Student: The target is the tail protein from Paracoccaceae: MAVPHLNRALVLEGLQRVADGAGGFSETWVALGTIWGEVSPGNGAGATDEEIRTSAVPFKITVRGAASGAPSRPVAGQRFRDGARVFRILSVTERDASGRFLICMAREEEPV

The starting minibinder is: GWVNIGLIIIDKKGVPAPFLEEFVSKKNRKRVAKAFRRKQKKILKAKDEKKIKKIAESIMKKYNVKVDSVKVDIEDDGTVIIENIRVLPQ

This is the structural model for those sequences.
């Protein structure tokens, strides 16, 4: 299996509940760490009519594998930050049977 | 948190070796990458994670890359992956 080109530095972010000082909570994105990844469009240039109609082409973000539960292992609901661009992680699967690389399907969102 | 300061992937086809600009100057990123390319064959032949770690640490120290936790993995197909990971205070 060809080695991916993990040439983009991405910040892995997760949601943290923070007390708002009025007895309630708000959620805030917190940087968890920096990881190297390959960012490519899912389905590439051959987007289907449905993907075009929805204006939603998910990205495939490949990263180095990490053990389940490890702090560096992305999970669904987290996001990657690449400068001004953010990618919400929808799913995480192993690229290979040995789990040496992970495929994170992600949707680009407006940063909040 | 944590940060992967540099990721070096070595196989017979090449030696991509990006490092974070926040931690390594542009000049030293070029020098480190070139040094890893010069060591490509030696690293692939070593087949010993401890030996490869020593080589990688020596290259990084020579070009002023702080070495905190260097992880070396040798893949089934002989590809060598080297990561310089730093744990930061939260």
């Amino acid at each position: 299996m060809a080695v991916p080109h993990l040439n983009r530095a991405l910040v892995l972010e997760g949601l943290q509940r923070v007390a708002d000082g009025a007895g309630g909570f708000s959620e805030t994105w917190v940087a968890l760490g920096t990881i190297w990844g390959e960012v490519s469009p899912g389905n590439g240039a051959g987007a289907t009519d449905e993907e075009i109609r929805t204006s939603a082409v998910p990205f495939k973000i490949t990263v180095r594998g990490a053990a389940s539960g490890a702090p560096s292992r992305p999970v669904a609901g987290q996001r990657f930050r690449d400068g001004a661009r953010v990618f919400r992680i929808l799913s995480v699967t192993e690229r290979d049977a040995s789990g040496r690389f992970l495929i994170c399907m992600a949707r680009e969102e407006e940063p909040v | 948190g944590w940060v992967n300061i540099g990721l070096i992937i070595i196989d017979k086809k090449g030696v991509p070796a990006p490092f974070l600009e926040e931690f390594v100057s542009k000049k030293n990123r070029k020098r480190v990458a070139k040094a890893f390319r010069r060591k490509q064959k030696k690293i692939l032949k070593a087949k010993d994670e401890k030996k490869i770690k020593k080589i990688a640490e020596s290259i990084m120290k020579k070009y002023n890359v702080k070495v905190d936790s260097v992880k070396v993995d040798i893949e089934d197909d002989g590809t060598v992956i080297i990561e310089n990971i730093r744990v930061l205070p939260q």

Tutor: Every structure and every effect on binding here is computed, a judgment from how the modelled interface looks and not a measurement.

Student: What does V3T+N4A+E83W do to the binder?

Tutor: Predicted affinity decreases sharply, and the mutant has no reliable placement on the target. In the binder's first strand, V3 rests against target T34, while N4 makes backbone hydrogen bonds to target T34 and W36. Binder E83, in the third strand, grazes target R64. The blame can't be divided among the replacements, and the start remains the running best.

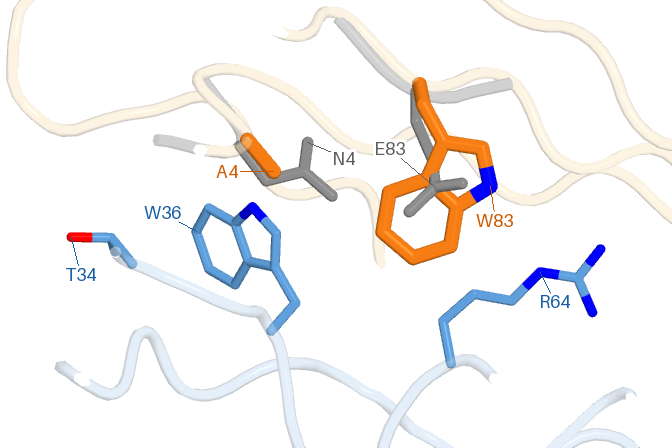
N4A+E83W laid onto the earlier design's pose near target T34, W36 and R64, with old side chains gray, new ones orange and target residues blue. The close-ups each come from a single predicted structure, whose polar contacts are dashed; the text goes by what most predictions agree on, which may be fewer bonds.

Student: What about L20V?

Tutor: This mutant is expected to be a far weaker binder, with no dependable pose, and is dropped. Binder L20 reaches from a loop to target T34 and W36. Valine is a carbon shorter and may be too small to cover that patch.

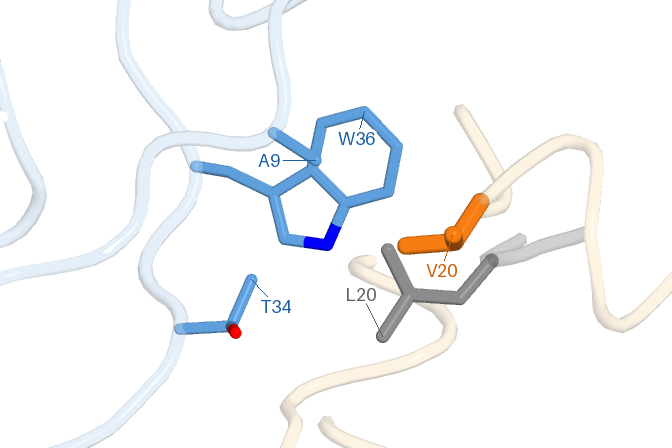
L20V with target A9, T34 and W36.

Student: And G6L?

Tutor: The predicted effect is strongly negative, so the start stays. Binder G6, in the first strand, only brushes target W36. Leucine adds bulk where there may be little room, though without a trustworthy pose that is a guess.

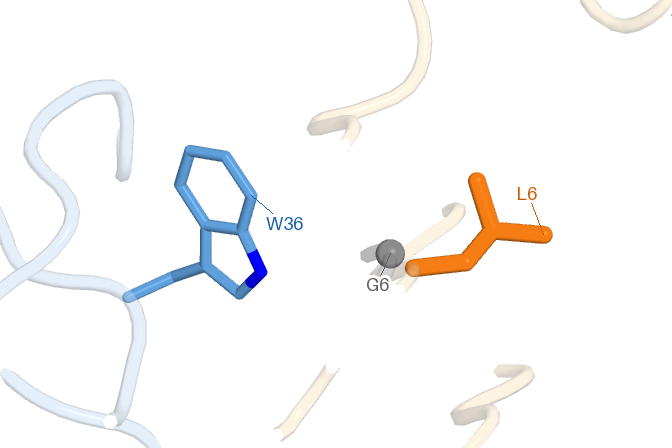
G6L with target W36.

Student: How does I81L fare?

Tutor: Predicted affinity decreases, and I81 is kept. From the binder's third strand, it lies against target R64 and F101. Leucine still meets R64 but trades F101 for target V3. The side chains are the same size, so isoleucine's shape probably suits the aromatic ring better.

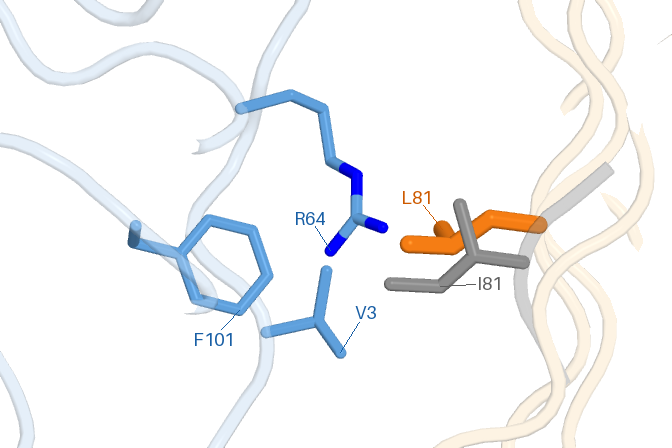
I81L with target V3, R64 and F101.

Student: What happens with E75M?

Tutor: The mutant is expected to be a stronger binder and becomes the running best. E75, in the binder's second strand, forms salt bridges with target R64 and R100. Methionine gives those up and lies against target R100 and F101. Meanwhile binder D73 gains a salt bridge to R100, and the backbone of binder I74 hydrogen bonds to it. The likely benefit is a nonpolar contact with F101 while neighbors satisfy the arginine.

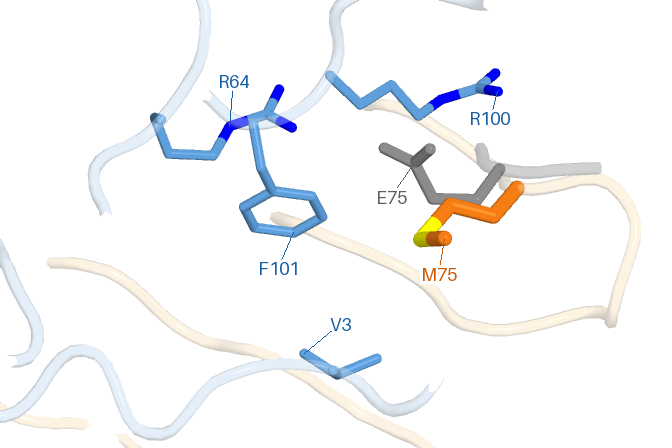
E75M with target V3, R64, R100 and F101.

Student: What comes of Q40R+D68N+M75E?

Tutor: Predicted affinity decreases steeply, no pose is convincing, and the E75M design stands. Binder Q40, in the first helix, and D68, in the second strand, have no lasting target contacts. M75E removes the methionine from target R100 and F101, but the start has a pose with glutamate there, so that reversal alone doesn't explain the result.

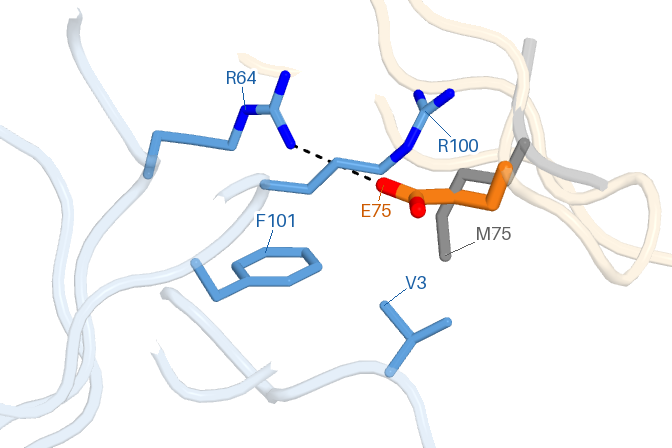
M75E with target V3, R64, R100 and F101.

Student: And L7K+F19W+E83P?

Tutor: The predicted effect is heavily negative, with the placement uncertain, so none is kept. Binder L7, in the first strand, nestles against target L6 and W36, and binder F19, in a loop, skims W36. In the running best, binder E83 forms a salt bridge with target R64. Charge in a nonpolar patch, a larger ring or proline in a strand could each do harm.

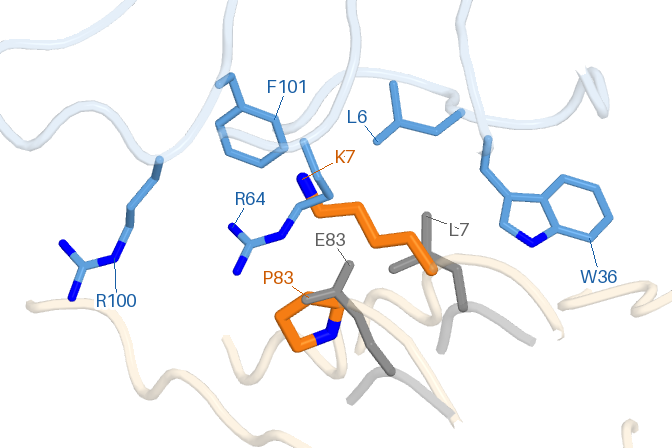
L7K+E83P laid onto the earlier design's pose, with target L6, W36, R64, R100 and F101.

Student: What does D73E do?

Tutor: It is expected to give a weaker binder, so D73 stays. This second-strand aspartate pairs with target R64 and R100. Glutamate keeps both salt bridges, and binder D76 gains one to R100. The contacts don't explain the loss, though a longer, more flexible side chain may cost more to hold still.

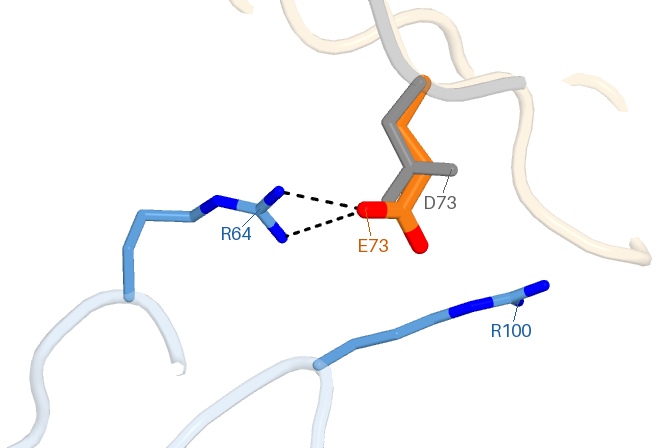
D73E with target R64 and R100.

Student: How about L7A?

Tutor: Predicted affinity decreases greatly, and the running best is unchanged. The mutant has no credible pose. Alanine probably can't reach across target L6 and W36 as leucine does, and since this replacement comes alone, it shows that the prediction depends on binder L7.

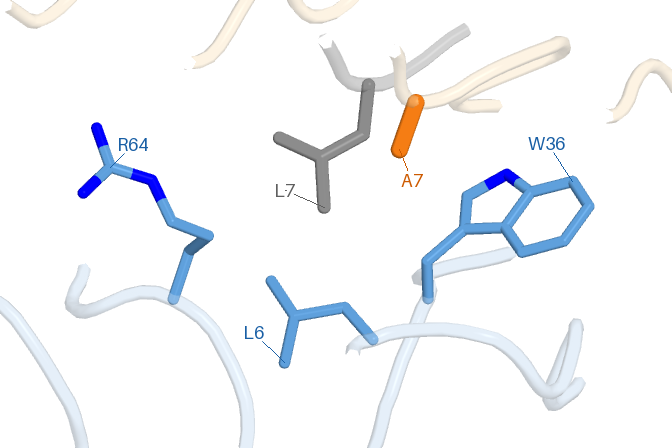
L7A with target L6, W36 and R64.

Student: And L20I?

Tutor: The predicted effect is about neutral, so L20 is retained. Isoleucine keeps target W36 and exchanges target T34 for A9, while binder D76 picks up a salt bridge to target R100. Isoleucine branches as valine does, so the trouble with L20V looks more like size than branching, although that mutant lacks M75.

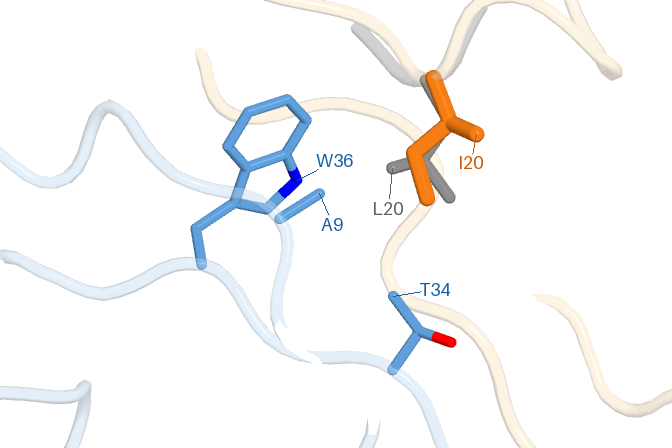
L20I with target A9, T34 and W36.

Student: What is the result of E83V?

Tutor: A much weaker binder is expected, and the replacement is discarded. Binder E83 lies along target R64 and pairs with its charge. Valine suits a strand but can't form that salt bridge, which may be why no clear pose emerges.

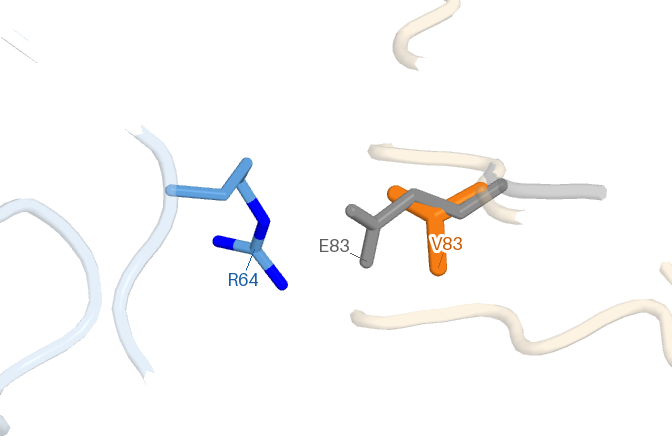
E83V laid onto the earlier design's pose, with target R64.

Student: What does G6L do now that M75 is present?

Tutor: The predicted effect is again strongly negative, and G6 stays. This time there is a pose, in which leucine makes no sustained target contact, whereas glycine brushes target W36. Binder D73 loses its hold on target R100, and binder K71 comes near the like charge of target R64. The added bulk seems to shift the interface unfavorably.

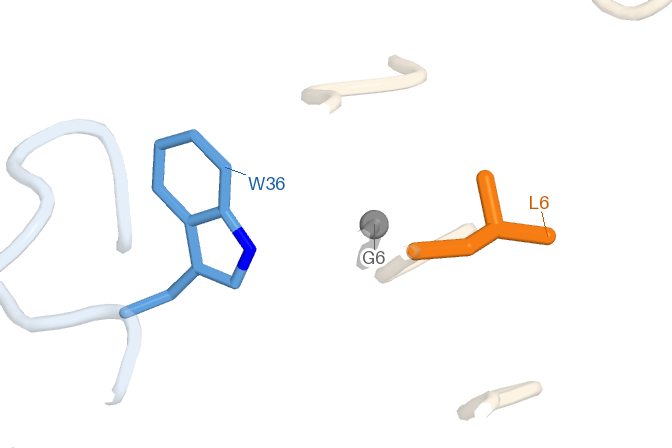
G6L with target W36.

Student: What about I9L+L20Y+T79I?

Tutor: Predicted affinity decreases by a wide margin, and nothing is carried forward. Binder I9, in the first strand, rests on target V3, which binder T79, in the third, touches lightly. Tyrosine at binder position 20 might crowd target T34 and W36, but the pose is unresolved and no replacement can be singled out.

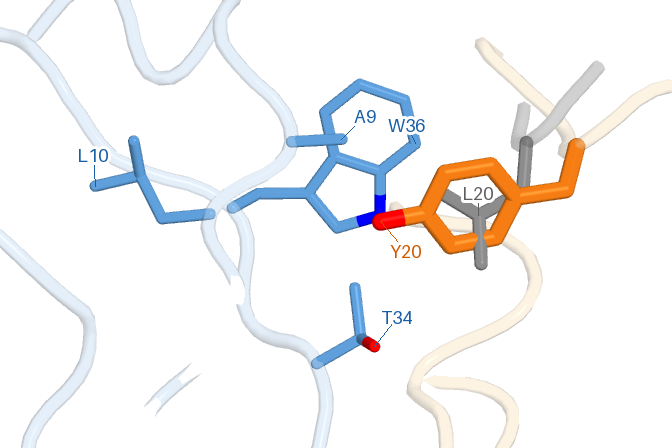
L20Y with target A9, L10, T34 and W36.

Student: And E83I?

Tutor: This mutant is expected to be a far weaker binder, again without a reliable pose, and is set aside. Isoleucine offers more nonpolar surface than valine but no charge for target R64. Together, the two suggest that this position needs an acid.

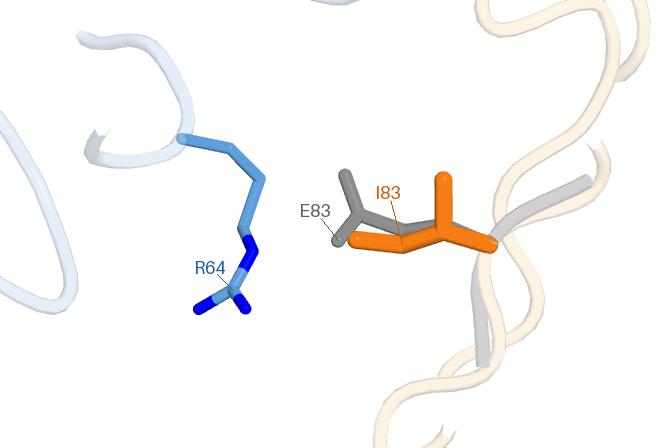
E83I laid onto the earlier design's pose, with target R64.

Student: How does N4D turn out?

Tutor: The predicted effect is negative, so N4 remains. Aspartate keeps the backbone hydrogen bonds to target T34 and W36 and still leans on W36. The contacts show no cause, but a charge beside that ring may be less welcome than a neutral amide.

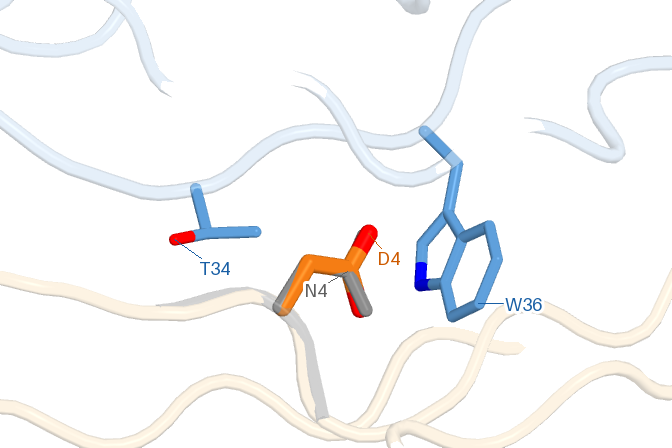
N4D with target T34 and W36.

Student: What happens with P18A+F19M+E83W?

Tutor: Predicted affinity decreases drastically, the placement is lost, and the running best holds. In the binder's loop, P18 sits against target W36 and F19 just reaches it. These replacements may loosen that cover, while E83W removes the salt bridge to target R64. Their separate shares are unknown.

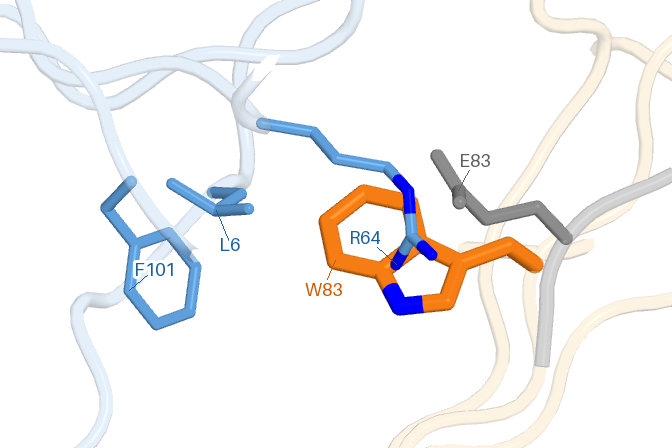
E83W with target L6, R64 and F101.

Student: And W2F+V3N+E83D?

Tutor: Predicted affinity increases, and this mutant becomes the running best. Binder W2, in the first strand, spreads over target L12, L32 through I35, P71 and S72. Phenylalanine keeps only the S72 packing, but its backbone pairs with both L32 and T34. Binder N3 hydrogen bonds to target T34, backbone included, where valine only rests against it. Binder D83 preserves the salt bridge to target R64, and binder I81 gains contact with target V3. Better hydrogen bonding along the strand may outweigh the lost packing, but no replacement can take the credit alone.

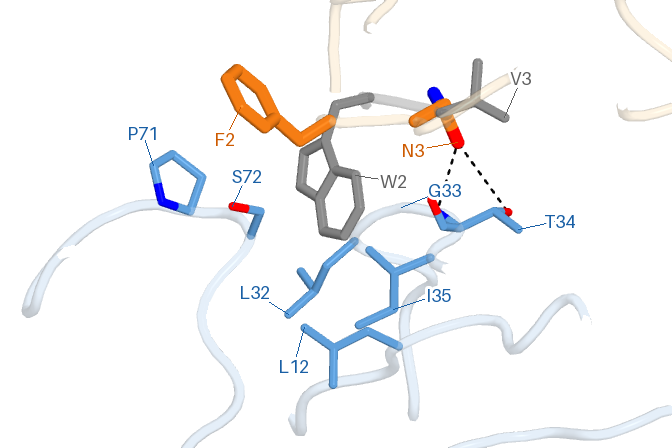
W2F+V3N with target L12, L32, G33, T34, I35, P71 and S72.

Student: Which design is best overall?

Tutor: That mutant, which differs from the start by W2F+V3N+E75M+E83D. It is expected to be a far stronger binder than the start, and its modelled interface is well defined. Its sequence is: GFNNIGLIIIDKKGVPAPFLEEFVSKKNRKRVAKAFRRKQKKILKAKDEKKIKKIAESIMKKYNVKVDSVKVDIMDDGTVIIDNIRVLPQ

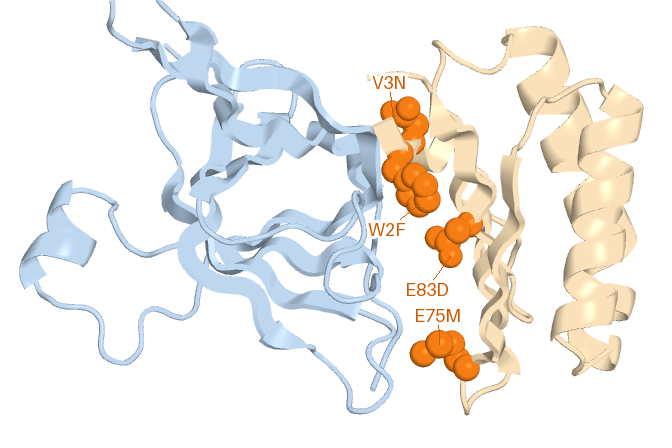
The whole final complex, with the target pale blue, the binder pale orange and the side chains that differ from the start as orange spheres.

Student: So what does this target want from a binder?

Tutor: The predictions favor a binder strand whose backbone, at positions 2 to 4, pairs with the target strand running from L32 to W36. The best design has an aromatic residue at 2 and neutral amides at 3 and 4. Around target W36, they favor nonpolar cover from binder L7, P18 and a leucine or isoleucine at 20, with glycine left at 6.

At target V3, R100 and F101, they favor methionine at binder position 75 and isoleucine at 81. Target R64 calls for acids nearby, with aspartate preferred at binder position 73 and either aspartate or glutamate at 83.

They disfavor shrinking binder positions 7 or 20, adding bulk at 6, putting a negative charge at 4 and removing the acid at 83. Even I81L and D73E lower predicted affinity, so shape and length appear to matter alongside chemical class.